Mutations in a minibinder for glycine cleavage system H protein

The target is bacterial glycine cleavage system H protein: MPELDSYRFTRTHEWVCPQGQGEALVGISDHAQSQLGDVIFLELPTVGAHLKAGDRLGAIESVKAASDLYSPASGEVAEVNPALTATPELVNQDPYQTGWLFRLKLEGDLPAGLMDAAAYDSYAQSDPH

The starting binder is: MTDDERDELLIEILGEMLKPLRKRIAAAGGGERRRLHEQLMDLVRMLRATRRRLEEARARRRQ

Folding the sequences together gives this model.
Amino acid sequence: MPELDSYRFTRTHEWVCPQGQGEALVGISDHAQSQLGDVIFLELPTVGAHLKAGDRLGAIESVKAASDLYSPASGEVAEVNPALTATPELVNQDPYQTGWLFRLKLEGDLPAGLMDAAAYDSYAQSDPH
Amino acid sequence: MTDDERDELLIEILGEMLKPLRKRIAAAGGGERRRLHEQLMDLVRMLRATRRRLEEARARRRQ
């Protein structure tokens, strides 16, 4: 497990991790990927798209389930992880590092309601749904 | 095999069909990439329809 001190989490199980220079990576938590199972398709935003925090940005499909994805922050999509076209299973194998979904050029501060890793872990364990 | 088990298997098969198609898309360009993406979306639509059928069947059994 990588150190998650810089990661912030949503109630819908997305994370955002600032990378400096006003940019951040976005992905889904280890809890979310384990609940979904093996990822077979990702609907991700296009480069240049503008997202507001809370916007539905796409979807993730597995054999077992499907889930909508919501943006944890506001900004413009700078890059989509090119490895995920051929190898979406990186989301399962390494959700916090090589399994990142897209990079966001942040517009303003991160939302105030995001959880740190400890708070998210408690939330995820207690959420029956 | 139950209807639910059959639909779960179909979803798995569709997922396996996506794997080689994704690799071809990653390697392709121009019009070939566009054609392959359309094929990918056909499989995704079938997968989503099958999943919806499975979920509806499960919901009916809870009634």
């Amino acid at each position: 497990m990588p150190e998650l001190d810089s990661y912030r989490f949503t109630r819908t199980h997305e994370w955002v991790c600032p990378q400096g220079q006003g940019e951040a990576l976005v992905g889904i938590s280890d809890h979310a990927q384990s609940q979904l199972g093996d990822v077979i398709f990702l609907e991700l935003p296009t480069v240049g798209a503008h997202l507001k925090a809370g916007d539905r940005l796409g979807a993730i499909e597995s054999v077992k389930a499907a889930s909508d994805l919501y943006s944890p922050a506001s900004g413009e999509v700078a890059e989509v992880n090119p490895a995920l076209t051929a190898t979406p299973e990186l989301v399962n194998q390494d959700p916090y590092q090589t399994g990142w979904l897209f990079r966001l050029k942040l517009e303003g501060d991160l939302p105030a309601g995001l959880m740190d890793a400890a708070a998210y872990d408690s939330y995820a364990q207690s959420d029956p749904h | 095999m139950t209807d639910d088990e059959r639909d779960e298997l179909l979803i798995e098969i569709l997922g396996e069909m996506l794997k080689p198609l994704r690799k071809r898309i990653a390697a392709a360009g121009g019009g070939e990439r566009r054609r392959l993406h359309e094929q990918l979306m056909d499989l995704v639509r079938m997968l989503r329809a099958t999943r919806r059928r499975l979920e509806e069947a499960r919901a009916r059994r809870r009634q």

All structures and binding effects here are computed estimates, which only experiments could confirm.

Q: Does mutating the binder's arginine 51 to leucine raise, lower or preserve predicted binding?

A: It lowers it sharply. Arg51, on the second helix, forms a salt bridge with target Glu61, hydrogen bonds to the backbone of target Ser62 and Val63, and rests against Ala65 and Ala66 beyond them. Leucine cannot make the polar contacts, which may be why no reliable binding arrangement emerges.

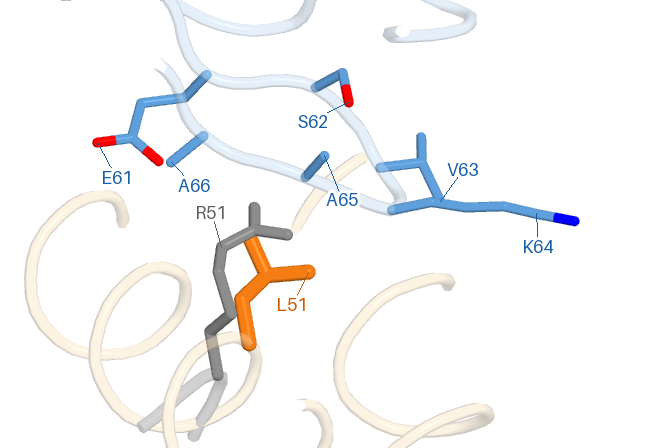
Arginine 51 to leucine, with the old side chain gray, the new one orange and target residues Glu61 through Ala66 blue. Throughout, dashed lines are the polar contacts of just the one model drawn; some don't hold up in repeat predictions, and the text doesn't count them.

Q: Is leucine 18 to isoleucine a neutral change as far as binding goes?

A: Yes, it is predicted to be about neutral. Leu18, on the first helix, packs against target Ile40, which isoleucine only grazes. Elsewhere, binder Arg22 gains a salt bridge with target Glu89, while binder Arg51 loses its hydrogen bond to target Val63. These changes may offset one another, and the parent sequence keeps leucine.

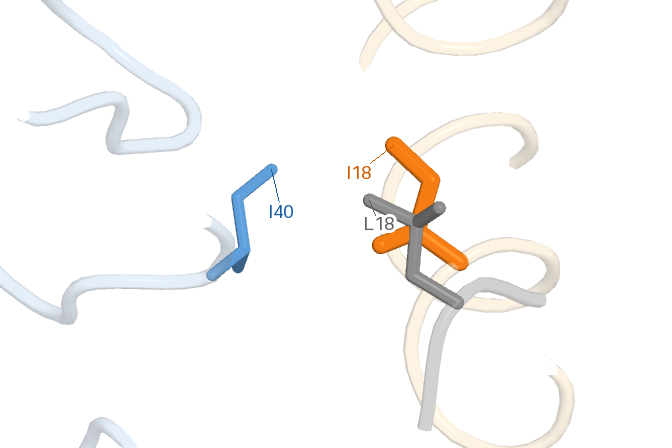
Leucine 18 to isoleucine, beside target Ile40.

Q: Would the binder bind better or worse after mutating arginine 48 to asparagine?

A: Far worse, by prediction. Arg48 reaches from the second helix to form salt bridges with target Glu43 and Glu61. Asparagine is probably too short to serve this acidic patch, it carries no charge, and the variant has no dependable placement on the target.

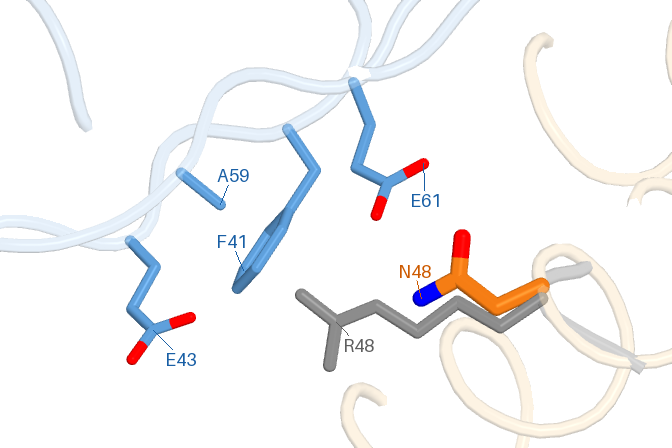
Arginine 48 to asparagine, overlaid on the parent's pose near target Glu43 and Glu61.

Q: What effect does arginine 22 to glutamate have on affinity for the target?

A: Computed affinity decreases greatly. Arg22, on the first helix, hydrogen bonds to the backbone of target Ile40 and lies against target Thr85 and Pro88. Glutamate reverses the charge and cannot donate that bond, a plausible reason why no convincing complex appears.

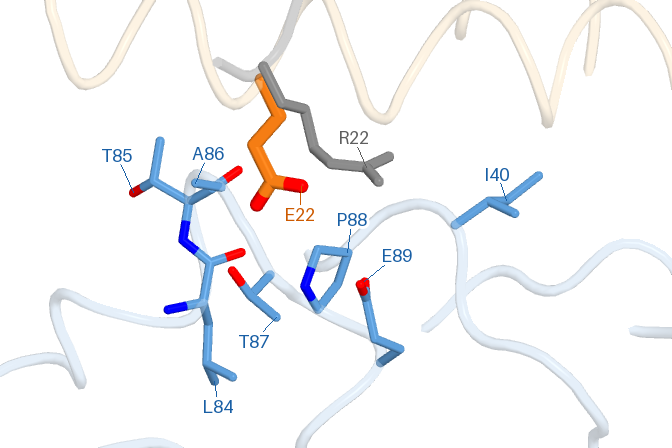
Arginine 22 to glutamate, overlaid on the parent's pose near target Ile40, Thr85 and Pro88.

Q: Is binding preserved, improved or reduced by changing arginine 48 to leucine?

A: Predicted binding is much reduced, and the binder's position becomes uncertain. Leucine offers only hydrocarbon where arginine pairs with target Glu43 and Glu61. Together with the asparagine result, this suggests that neither polarity nor hydrophobic bulk replaces those salt bridges.

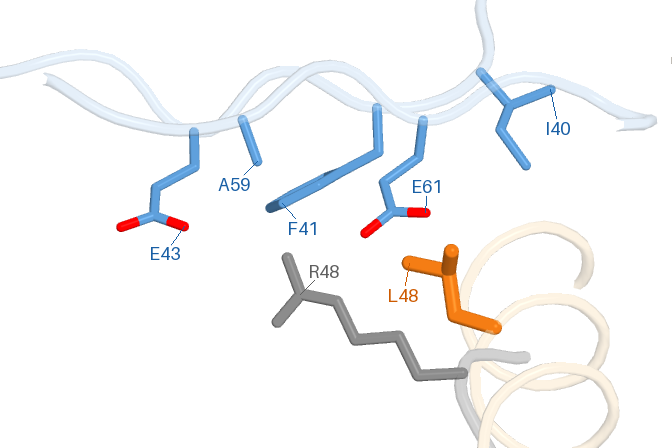
Arginine 48 to leucine, with target Phe41, Glu43 and Glu61.

Q: Can you tell how binding shifts, if at all, with arginine 22 to tyrosine?

A: It shifts downward in the prediction, though less than with glutamate. A ring could conceivably retain some packing against target Thr85 and Pro88 while missing the backbone of target Ile40, but the modelled complex is too uncertain to show this.

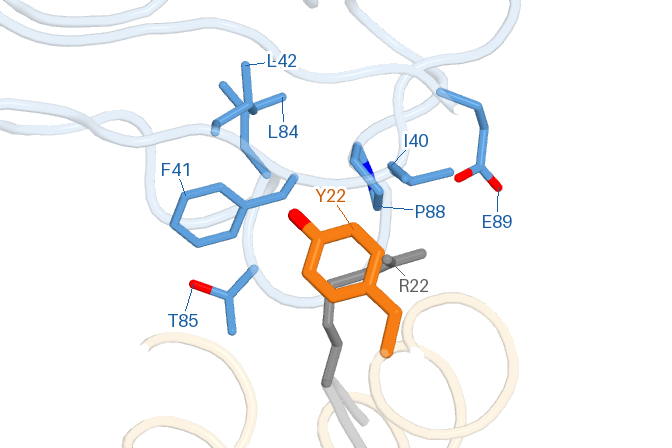
Arginine 22 to tyrosine, with target Ile40, Thr85 and Pro88.

Q: Do isoleucine 11 to methionine, lysine 23 to isoleucine and arginine 48 to histidine together raise, lower or preserve binding?

A: They lower predicted binding severely, leaving no trustworthy arrangement. On the parent's first helix, Ile11 contacts target Val63 and Lys23 just brushes target Ala86. Losing the Arg48 salt bridges is a likely contributor, given the single mutations there, but this variant cannot separate the effects.

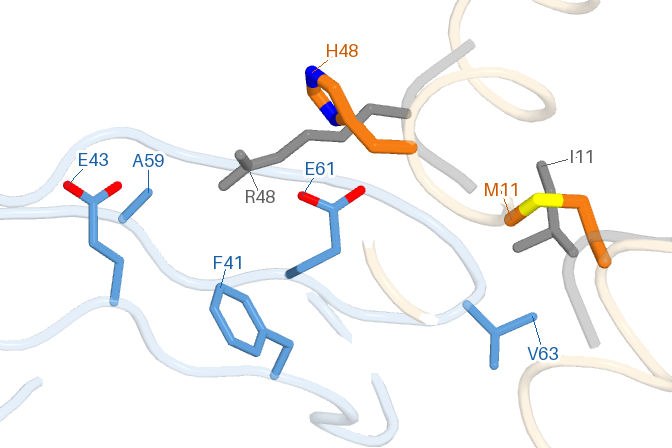
Arginine 48 to histidine and isoleucine 11 to methionine, with target Glu43, Glu61 and Val63.

Q: Is combining glutamate 12 to arginine, valine 44 to phenylalanine and arginine 48 to lysine neutral for binding?

A: No, it is predicted to be highly detrimental, with no clear binding mode. In the parent, Glu12 hardly reaches target Val63, and Val44 sits against target Phe41. Lysine keeps the charge of Arg48 but lacks its broad, hydrogen-bonding guanidinium group. With the other mutations present, we cannot tell whether charge alone would suffice.

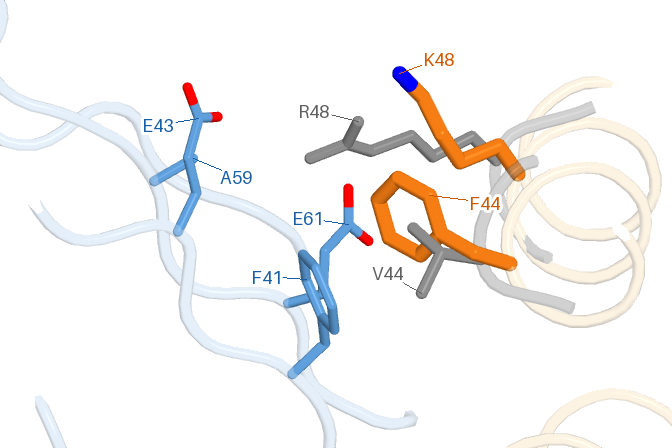
Arginine 48 to lysine and valine 44 to phenylalanine, with target Phe41, Glu43 and Glu61.

Q: Would binding be better or worse after glutamate 12 to lysine, alanine 26 to valine and arginine 51 to methionine?

A: Much worse, the prediction says, and the complex is poorly defined. Methionine gives up the polar contacts of Arg51, valine adds bulk where Ala26 meets target Ala86, and lysine reverses a charge near target Val63. Any of these could contribute.

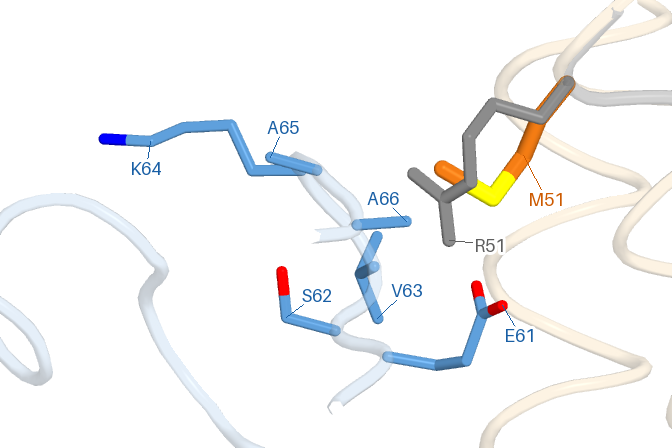
Arginine 51 to methionine, overlaid on the parent's pose beside target Glu61 through Ala66.

Q: How would you evaluate the effect of valine 44 to phenylalanine alone?

A: Expected affinity decreases steeply, and the binder finds no settled position. Val44 on the second helix already touches target Phe41, so a large ring may crowd the interface. This mutation is damaging even with Arg48 intact.

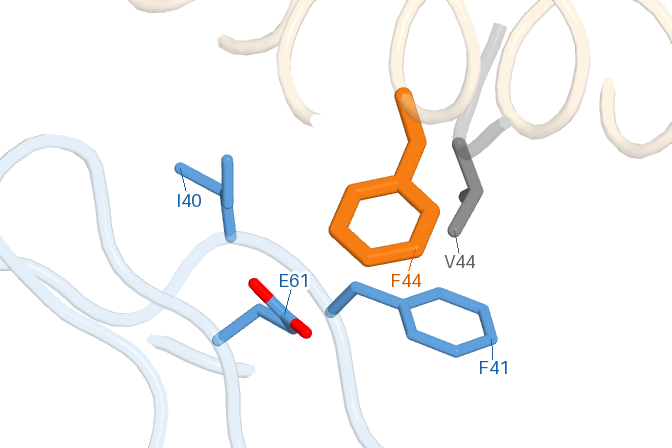
Valine 44 to phenylalanine, with target Ile40, Phe41 and Glu61.

Q: Is binding preserved, improved or reduced following arginine 51 to histidine?

A: Predicted binding is greatly improved. His51 packs against target Val63 in place of arginine's salt bridge and backbone hydrogen bonds, and the binder shifts. Its Arg22 and Ile25 now meet target Phe41, and Arg22 gains a hydrogen bond to the backbone of target Thr85. Meanwhile, binder Ile11 leaves target Val63, and binder Met41 and Val44 leave target Phe41.

Arginine's polar contacts are therefore dispensable here. Perhaps a compact, polar ring permits a better seating that leucine does not. His51 enters the parent sequence.

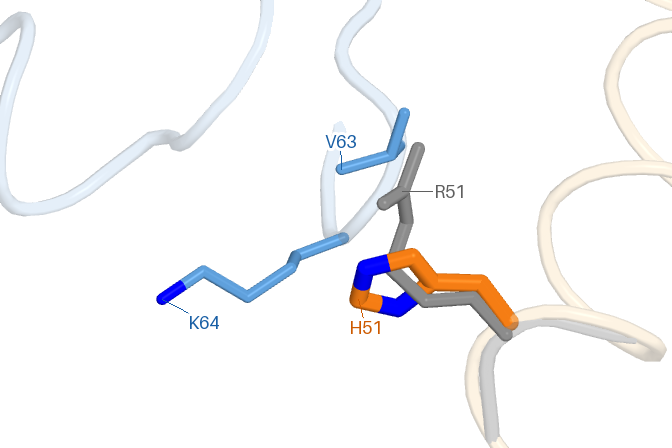
Arginine 51 to histidine, with the old binder overlaid on the new pose beside target Val63 and Lys64.

Q: How does binding shift, if at all, with glycine 15 to lysine?

A: Modelled binding shifts upward. Gly15, on the first helix, has no consistent contact with the target, whereas lysine forms a salt bridge with Asp38 in a target loop. Replacing glycine may also steady the helix. Lys15 is carried forward.

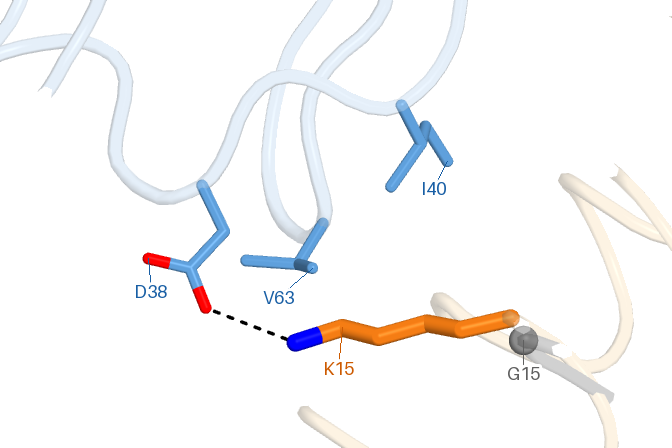
Glycine 15 to lysine, with target Asp38, Ile40 and Val63.

Q: Do the binder mutations lysine 15 to histidine, leucine 40 to tyrosine and histidine 51 to tyrosine raise, lower or preserve binding?

A: They lower computed binding drastically, with no credible complex to inspect. Histidine, being mostly uncharged, probably forfeits the salt bridge to target Asp38. The tyrosines may be too large where Leu40 meets target Phe41 and His51 meets target Val63, but no single cause is established.

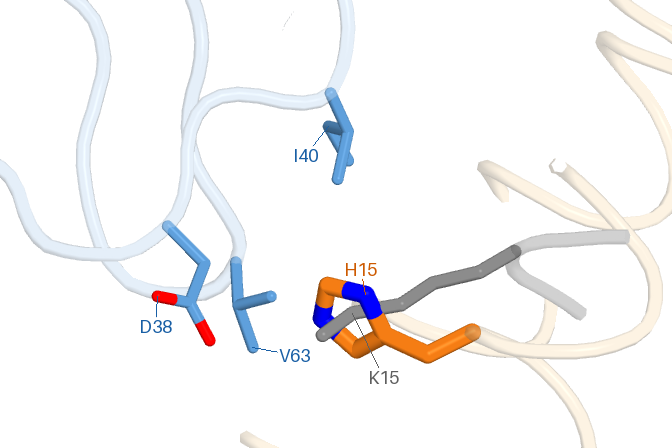
Lysine 15 to histidine, with target Asp38, Ile40 and Val63.

Q: Are lysine 15 to glutamine, leucine 18 to glutamate and valine 44 to leucine neutral in combination?

A: No, they are expected to be very detrimental. In the parent, both Leu18 and Val44 rest on target Ile40, so the variant brings charge and extra bulk to a hydrophobic contact while removing the charge facing target Asp38. Its placement is unreliable, and each mutation's share is unknown.

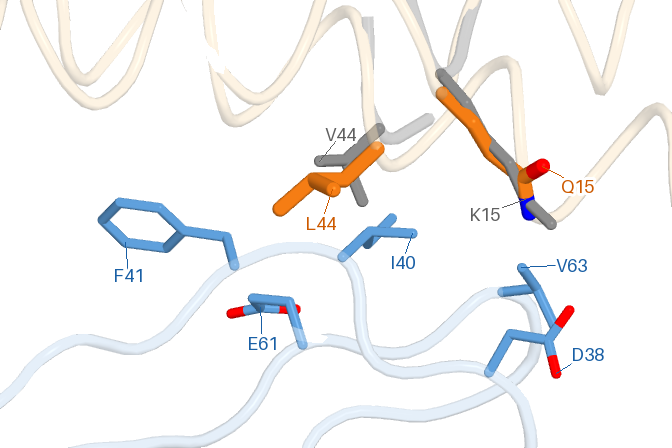
Valine 44 to leucine and lysine 15 to glutamine, overlaid on the parent's pose near target Asp38, Ile40 and Phe41.

Q: Would the binder bind better or worse after changing its isoleucine 25 to histidine, leucine 40 to isoleucine and leucine 47 to valine?

A: Better, according to the prediction. Binder positions 25 and 40 still contact target Phe41, and position 47, on the second helix, still contacts target Ile40 and Val63. Binder Val44 gains packing against target Glu61. Such similar contacts do not clearly explain the gain or single out a mutation. All three join the parent sequence.

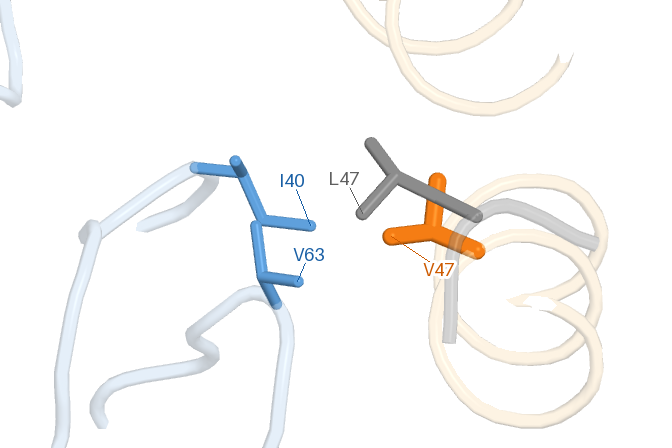
Leucine 47 to valine, with target Ile40 and Val63.

Q: What do leucine 18 to alanine, arginine 22 to alanine and valine 47 to lysine do to affinity?

A: Predicted affinity falls a long way. Ala18 loses hold of target Ile40. Ala22 touches target Phe41 and Thr85 but lacks arginine's hydrogen bonds to the backbone, and Lys47 keeps target Ile40 but loses target Val63.

Elsewhere, binder Lys15 trades target Asp38 and Ile40 for a salt bridge with target Glu89, and binder Arg48 leaves target Lys64. New contacts from binder Lys19 to target Ala86 and binder Arg33 to the backbone of target Leu44 apparently cannot compensate. The parent sequence stands.

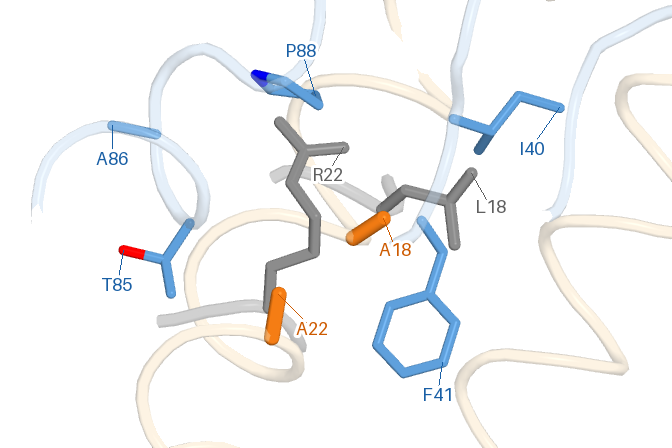
Arginine 22 to alanine and leucine 18 to alanine, with target Ile40, Phe41, Thr85 and Pro88.

The best design overall, predicted to bind far better than the start, is: MTDDERDELLIEILKEMLKPLRKRHAAAGGGERRRLHEQIMDLVRMVRATHRRLEEARARRRQ

It carries glycine 15 to lysine, isoleucine 25 to histidine, leucine 40 to isoleucine, leucine 47 to valine and arginine 51 to histidine.

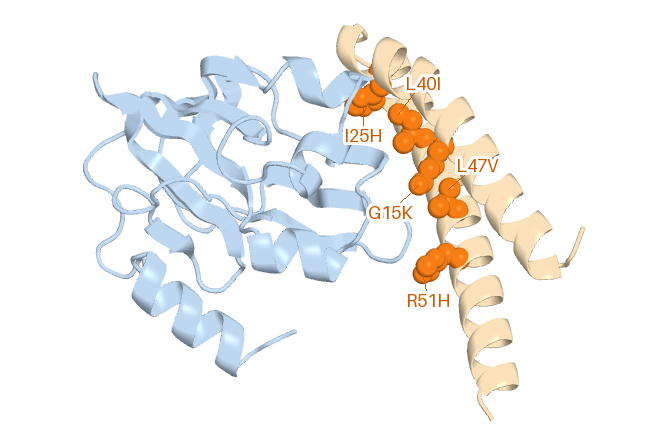
The final complex, with the target pale blue, the binder pale orange and side chains that differ from the start as orange spheres.

The predictions favor a binder that covers target Ile40, Phe41 and Val63 with moderately sized side chains. Binder Leu18, Val44 and Val47 provide aliphatic packing against target Ile40, while binder His25, His37 and Ile40 meet target Phe41. At binder position 51, histidine against target Val63 and Lys64 is strongly preferred to arginine or leucine.

Around this patch, they favor long, positively charged side chains. Binder Lys15 pairs with target Asp38, and binder Arg22 hydrogen bonds to the backbone of target Ile40 and Thr85. Binder Arg48 pairs with target Glu61 and hydrogen bonds to the backbone of target Ser62 and Ala65.

They disfavor replacing the binder's Arg22 or Arg48, or placing phenylalanine at 44 or leucine at 51. Less certainly, since the evidence comes from combined mutations, they also disfavor shrinking Leu18 or introducing charge at binder positions 18 and 47.